Side-chain swaps in a nanobody against DinB

The starting design was a 126-residue nanobody with no reliably defined position on its target, the damage-inducible protein DinB from Chloroflexota. Every structure and binding effect described here is a computational prediction, not a measurement.

Target sequence: MGDWRARHNLSISQSHFTEKERGMTQNAILRMFEYNEWAWQRVFPSLAALSDEEYFAERPFFWHSIHGLAVHSYGADWIWLQRCRGVSPSALPAQESVTDLADLRRQWDPVRAELREYVATLTDEQLASDIIYRDTAGKPYAFNLGDLLRHVTNHATEHRSQMTPTLFQLGHPTEQLDYLYFARRPA

Starting nanobody: DVQLVESGGGLVQAGGSLRLSCAASGFTSRRSLYYWGRQAPGKGREWVSGISANTGTIAYASSVKGRFTISRDNAKNTLYLQMNNLKPEDTALYYCVKEDFTRLSERSEADVYEYWGQGTQVTVSS

The two are predicted to dock like this:
Amino acid sequence: MGDWRARHNLSISQSHFTEKERGMTQNAILRMFEYNEWAWQRVFPSLAALSDEEYFAERPFFWHSIHGLAVHSYGADWIWLQRCRGVSPSALPAQESVTDLADLRRQWDPVRAELREYVATLTDEQLASDIIYRDTAGKPYAFNLGDLLRHVTNHATEHRSQMTPTLFQLGHPTEQLDYLYFARRPA
Amino acid sequence: DVQLVESGGGLVQAGGSLRLSCAASGFTSRRSLYYWGRQAPGKGREWVSGISANTGTIAYASSVKGRFTISRDNAKNTLYLQMNNLKPEDTALYYCVKEDFTRLSERSEADVYEYWGQGTQVTVSS
Repeated sequence: MGDWRARHNLSISQSHFTEKERGMTQNAILRMFEYNEWAWQRVFPSLAALSDEEYFAERPFFWHSIHGLAVHSYGADWIWLQRCRGVSPSALPAQESVTDLADLRRQWDPVRAELREYVATLTDEQLASDIIYRDTAGKPYAFNLGDLLRHVTNHATEHRSQMTPTLFQLGHPTEQLDYLYFARRPA
Repeated sequence: DVQLVESGGGLVQAGGSLRLSCAASGFTSRRSLYYWGRQAPGKGREWVSGISANTGTIAYASSVKGRFTISRDNAKNTLYLQMNNLKPEDTALYYCVKEDFTRLSERSEADVYEYWGQGTQVTVSS
């Protein structure tokens, strides 16, 4: 990098390096995405422990089944990644395009990683700017990028909360998901 | 009392240029999206380009990217669309829209107030 305005990395001696300074907002949002990944990793074993019958069973969910809810959670991450990259898809991934949990993880794990990497590249100035995208019906929207990225992780928490009571009832409770337990971890 | 008045349309040969203007009157909000749309004869409406009032963030439809340039003159409260290298498929009624997000219901994005101009005709002959 030829930019002599590069921010300092606080984990490295300031006397030896000039590195890009991480903004307060960027750091907070990146930590929300780190929490999001930690939380999914605590949910996935409970999903994997379900029988196929339990995983696909019709339930009184808006998304019909645990599979449907998990695929929607993937689809939400996927569409927001596309929008952050300047593409406005006309549809979410179809539920039928994801055959089971293993196939879901194969498709979804890279998307969560790419979102986290994207956030790691942002400055506070970029986070204060708007993003313009079109919804699946083609209607345009403008939202603050930082708020949009907060929405991504908050929405994922909503979906984990929608599935965890059923996982408990089926005998496969997740480990603790409270943010404070994530936050107590060593950096 | 927001009003939008488009001008600058006309007949132009393929490869030519036009500059559209949209004069806005009434209040200006930082929570607004200004955009150009177009409607070709017998076709649905197509989003062309937008600019955020808050930060000046710009986006283009892929069909016009590199040929069209959106801009805004804040002092004149006027939105512009510079159209270069025009093609016959660019023939359409061009209209400007202001979406005012300060009137959004917290419960629904569908409650965005939209203000529409009457449109200006652009015709590109081959």

Numbering runs sequentially along each chain, not by an antibody scheme, and residues belong to the nanobody unless marked as the target's. Each mutant was compared with the parent, the best design up to that point.

When it came to L104Y, E106D and A110S, all in the third binding loop, CDR3, predicted binding got worse. Neither parent nor mutant could be placed with confidence, so no contacts explain the decline.

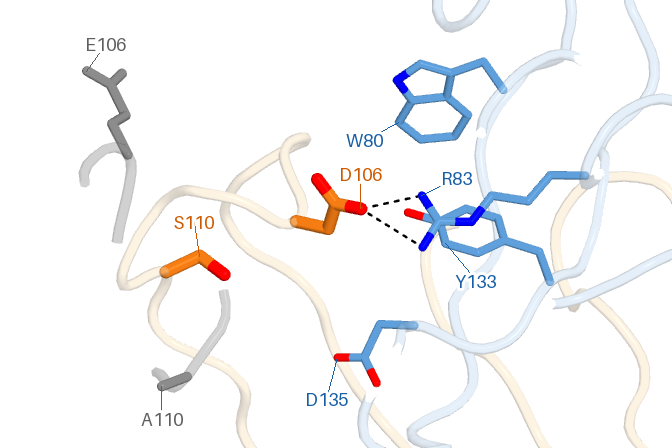
A110S and E106D near target W80, R83, Y133 and D135, with the parent laid onto the mutant's pose, old side chains gray, new ones orange and target residues blue. Only one of the repeated predictions is pictured each time, with dashes for its possible hydrogen bonds; the text goes by what most predictions agree on, which may be fewer bonds.

For E99A, R103G and E106D in CDR3, predicted binding was far higher, and this mutant became the parent. The nanobody now had a defined position, although G103 only grazed target F143, and A99 and D106 made no lasting contact. Trimming long, charged side chains may have let the loop settle, but no single swap can take the credit.

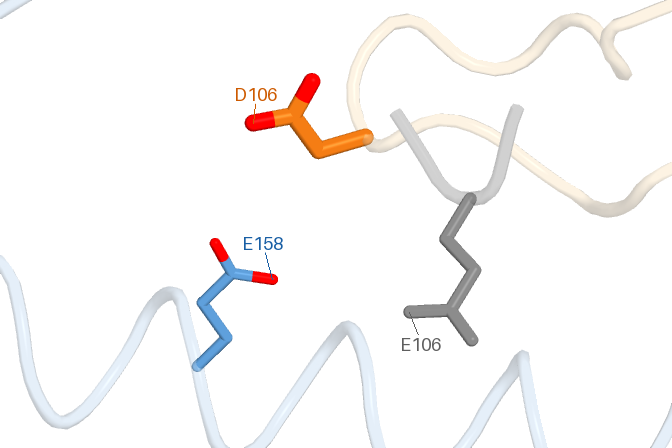
E106D near target E158, with the parent overlaid.

G50A in CDR2 rendered the nanobody a far weaker predicted binder. G50 had just brushed target I132, and with alanine the placement became uncertain. Alanine adds only a methyl group, which suggests very little spare room here.

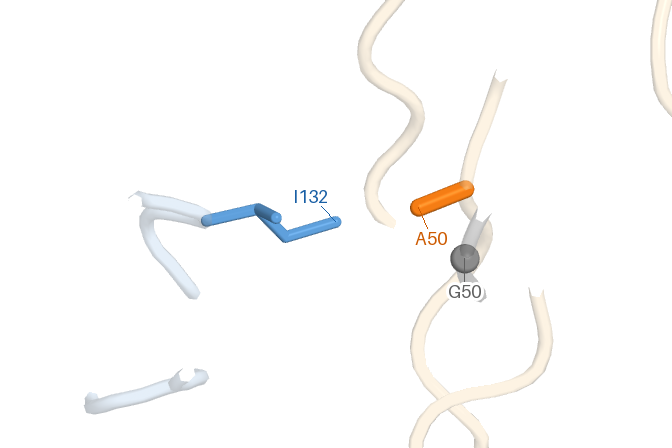
G50A beside target I132.

With Y35N in CDR1 and A110M in CDR3, modelled binding got much worse. Y35 had rested on target P140 and A110 on target Y141, whereas the mutant found no clear position. Losing an aromatic ring against proline or crowding a small residue's site could each be responsible.

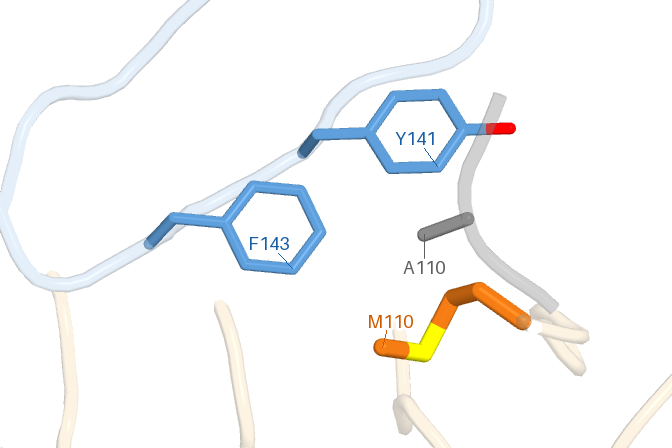
A110M beside target Y141 and F143.

For L33M and Y35G in CDR1, expected binding was far lower. L33 had nestled among target I132, P140, Y141 and A142, with Y35 also covering the proline. Flexible methionine and tiny glycine probably fitted this largely nonpolar strand surface poorly, and no dependable arrangement remained.

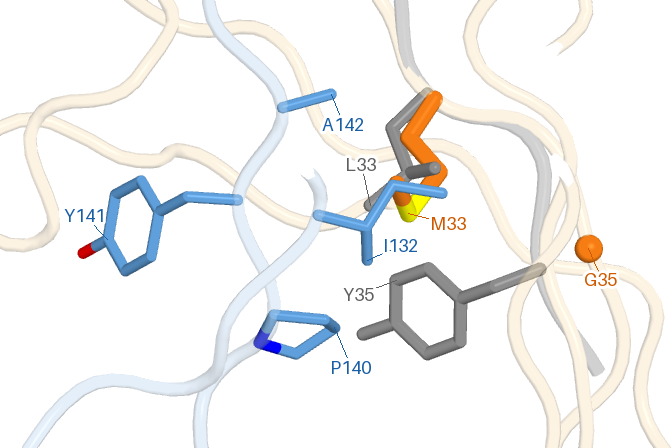
L33M and Y35G laid onto the parent's pose, near target I132, P140, Y141 and A142.

R107I, E109D and A110G in CDR3 made the nanobody less potent at binding in the prediction. Position 107 moved from target F62 to target W80 and H151, D109 kept a negative charge near target D135, and G110 only skimmed target Y141. F101 and L104 both left target F143, and L104 also left target H151, losses that may have outweighed the new packing.

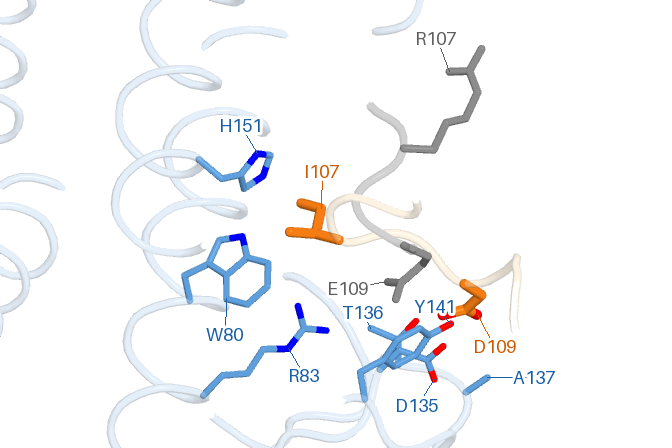
E109D and R107I among target W80, R83, D135, T136, A137, Y141 and H151.

When it came to F101E and R107H in CDR3, computed binding fell sharply. F101 had lain across target Y141, A142 and F143, and R107 against target F62, but the mutant could not be reliably placed. Burying a carboxylate is costly, which makes F101E a plausible cause, though it was not tested alone.

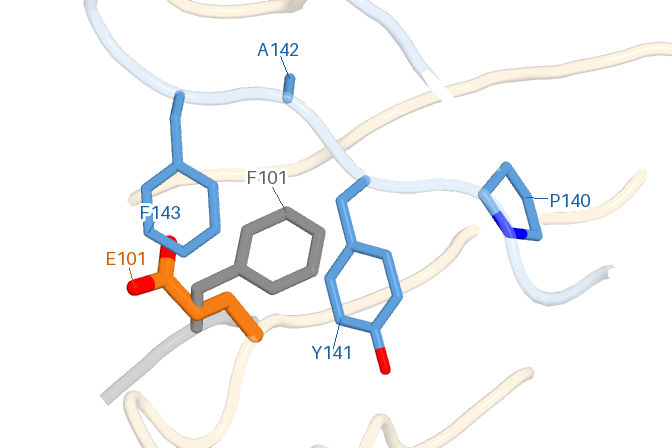
F101E beside target P140, Y141, A142 and F143.

For F101I, R107F and E109D, predicted binding was lower. I101 kept the same three partners as phenylalanine, consistent with a site that accepts hydrophobic side chains. F107 traded target F62 for target H72, A76, I79 and L92, while D109 made no steady contact. These changes do not single out a cause.

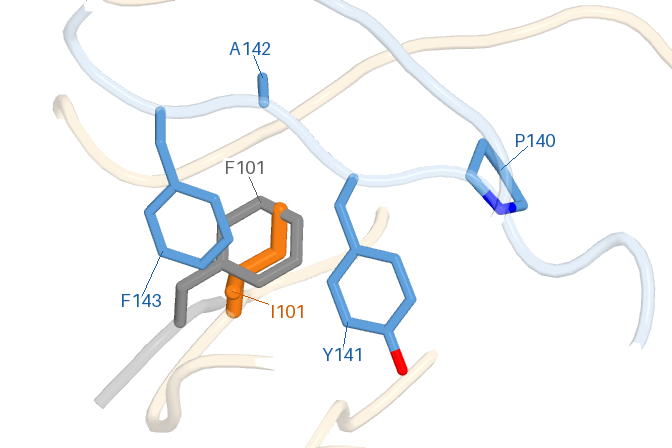
F101I beside target P140, Y141, A142 and F143.

N54Q in CDR2 left predicted binding about the same, and the parent was kept. The longer amide lost the hydrogen bond to target D130, and the nanobody shifted, breaking T55's bond to that residue's backbone and L104's packing on target F143 and H151. A new salt bridge from R31 to target D130 may have compensated.

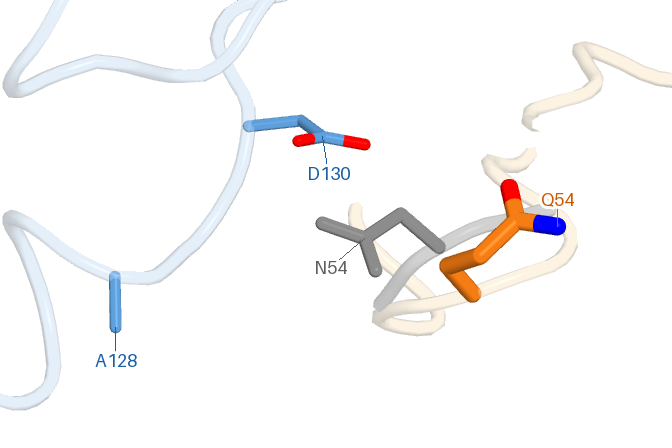
N54Q near target A128 and D130.

With Y35K in CDR1 and G50D in CDR2, modelled binding got far worse. The original residues had met target P140 and I132, respectively, and the mutant had no settled position. Both swaps brought charge toward nonpolar side chains, which probably offered nothing in return for the water displaced.

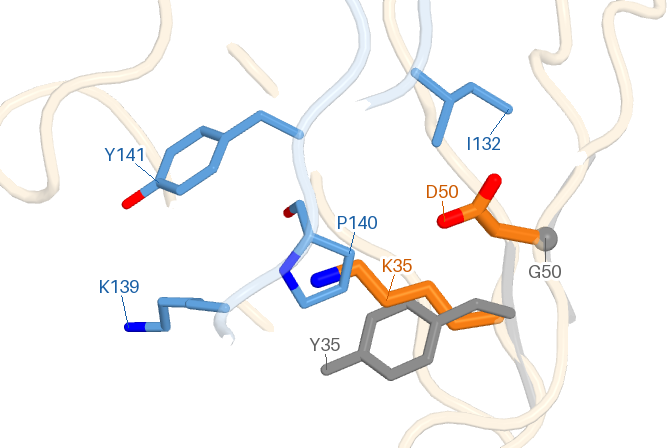
G50D and Y35K laid onto the parent's pose, near target I132, K139, P140 and Y141.

For S52D in CDR2, expected binding was far lower. S52 had sat against target D130 and hydrogen-bonded to it. Aspartate replaced a hydrogen-bond donor with a second negative charge, so repulsion is a likely reason that the defined placement disappeared.

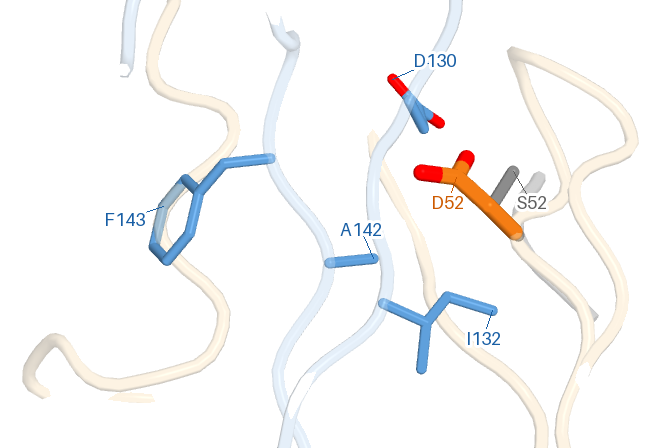
S52D laid onto the parent's pose, near target D130, I132, A142 and F143.

N54K in CDR2, with L104V and R107F in CDR3, rendered the nanobody a much weaker predicted binder. N54 had bonded to target D130, L104 had leaned on target F143 and H151, and R107 on target F62. Valine may have been too short, but with three sites changed and no trustworthy structure, the cause stayed open.

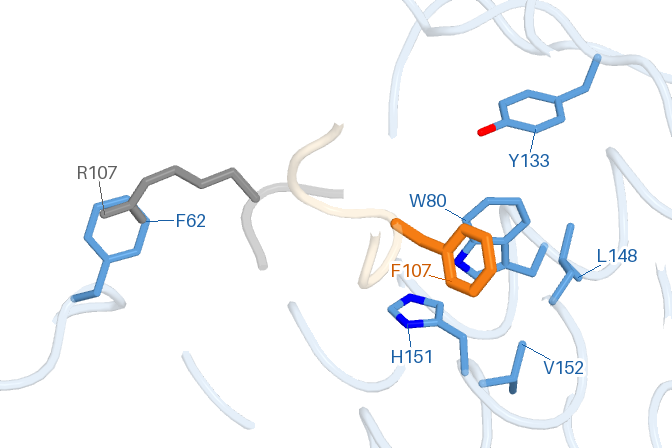
R107F laid onto the parent's pose, near target F62, W80, Y133, L148, H151 and V152.

When it came to Y34M in CDR1 and A110S in CDR3, computed binding stayed roughly where it was, and neither swap was kept. Position 34 had no regular partner before or after. Position 110 lost its packing on target Y141 and N54 its bond to target D130, suggesting that neither contact was essential.

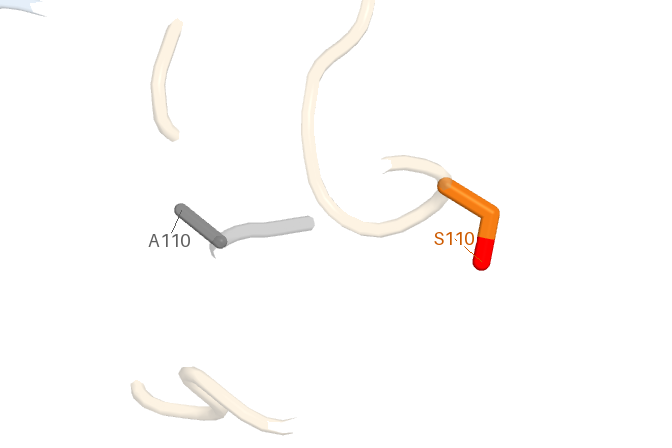
A110S with the parent overlaid and no target residue close enough to draw.

For S105G in CDR3, predicted binding was higher, and this mutant became the parent. Serine had made no steady contact, and glycine only brushed target D135 and Y141. Its neighbors, however, gained backbone hydrogen bonds, L104 to target Y133 and D106 to target D135. Glycine's flexibility probably let the loop lie closer, outweighing the approach of D106's charge to target D135 and the loss of V112's packing on target K139.

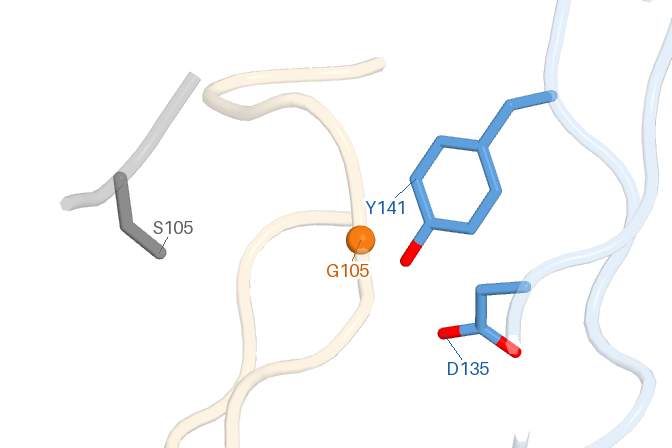
S105G near target D135 and Y141, with the parent overlaid.

S29I in CDR1, I58T in CDR2 and L104Y in CDR3 made the nanobody neither clearly stronger nor weaker in predicted binding, so the parent stayed. Position 29 remained unengaged, and position 58 still grazed target I132. Y104 kept leucine's contacts and added target W80. That gain may have been offset as N54 lost its bond to target D130, and T57 and F101 lost packing on target I132 and P140, respectively.

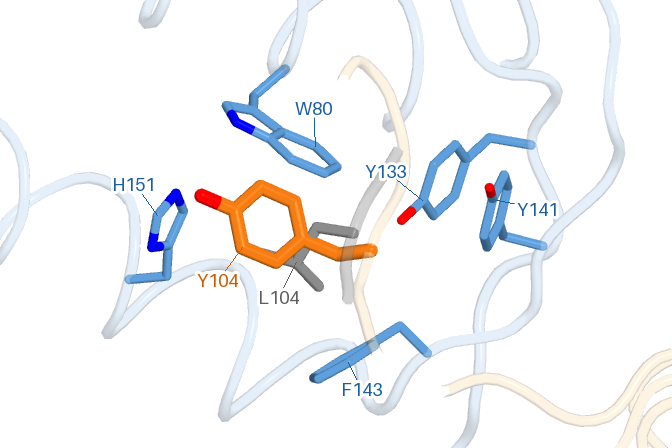
L104Y among target W80, Y133, Y141, F143 and H151.

With R31E in CDR1 and L104Y in CDR3, modelled binding got better, and both swaps passed into the parent. Y104 again reached target W80 while holding target F143, H151 and the backbone bond to target Y133, this time without losses elsewhere. A ring plausibly suits this aromatic cluster, but R31E reversed a charge and may have contributed despite making no steady contact.

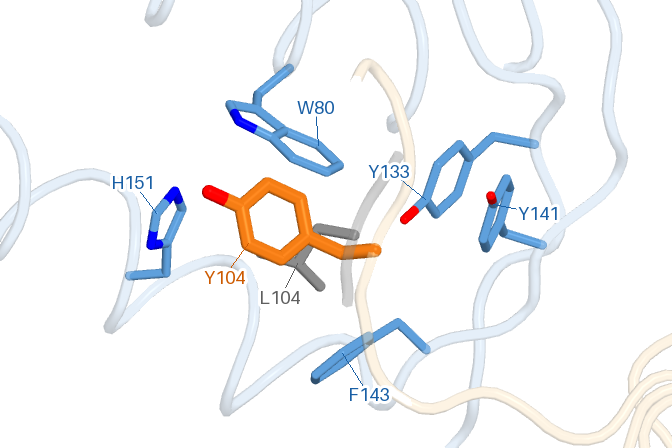
L104Y among target W80, Y133, Y141, F143 and H151.

For D106R in CDR3, expected binding was lower. In this parent, D106 formed a salt bridge with target R83 and hydrogen bonds with target D135 and T136. Arginine kept none of these, perhaps because target R83 repelled it. The nanobody shifted, parting Y104 from target W80 and breaking the bonds from Y104 to target Y133 and from D111 to target Y141.

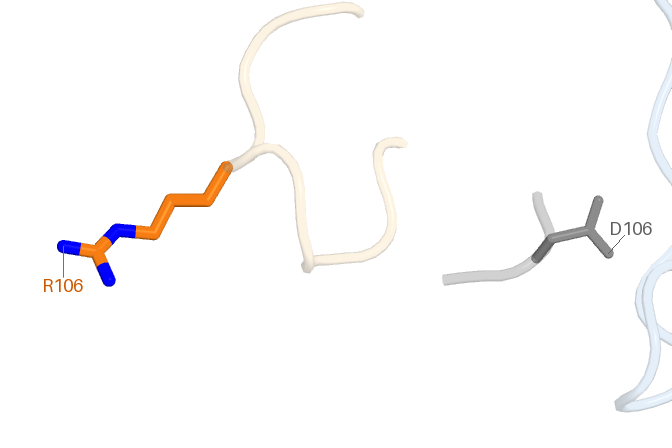
D106R with the parent overlaid and no target residue close enough to draw.

Y104L, G105S and D106E, which restored three starting residues, rendered the nanobody far less potent in predicted binding. L104 still touched the aromatic cluster but lacked the backbone bond to target Y133, and S105 had no lasting partner. E106 abandoned aspartate's network for target H72 and H155. Since charge was unchanged, the loop's shape probably mattered.

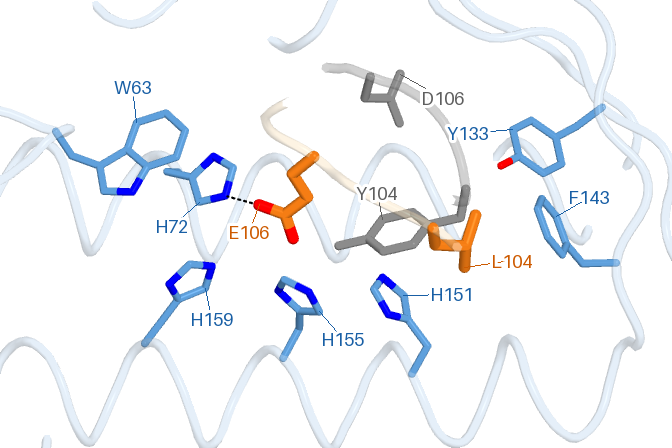
D106E and Y104L near target W63, H72, Y133, F143, H151, H155 and H159, with the parent overlaid.

The best design carried R31E, E99A, R103G, L104Y, S105G and E106D. It was predicted to bind far better than the start, with moderate confidence in its interface.

Final nanobody: DVQLVESGGGLVQAGGSLRLSCAASGFTSRESLYYWGRQAPGKGREWVSGISANTGTIAYASSVKGRFTISRDNAKNTLYLQMNNLKPEDTALYYCVKADFTGYGDRSEADVYEYWGQGTQVTVSS

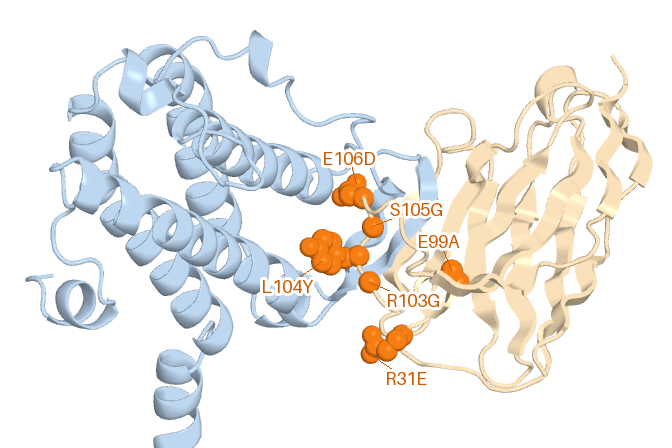
The final complex, with the target pale blue, the nanobody pale orange and side chains that differ from the start as orange spheres.

On this target, the predictions favor hydrophobic cover for the strand surface at target I132 and P140 to A142, supplied by L33, Y35 and F101 with help from A59 and framework W47. They favor small hydroxyl side chains around target D130, as at S52, T55 and T57, and glycine at position 50. In CDR3, they favor a large hydrophobic or aromatic residue at 104 against target W80, F143 and H151, glycine at 105, and aspartate at 106 facing target R83 and T136, supported by D111's hydrogen bond to target Y141. Small residues at 99 and 103 accompanied the first defined placement. The predictions argue against added bulk at 50, negative charge at 52 and positive charge at 106 and, from combined swaps only, against shrinking Y35 or putting charge at 35, 50 or 101.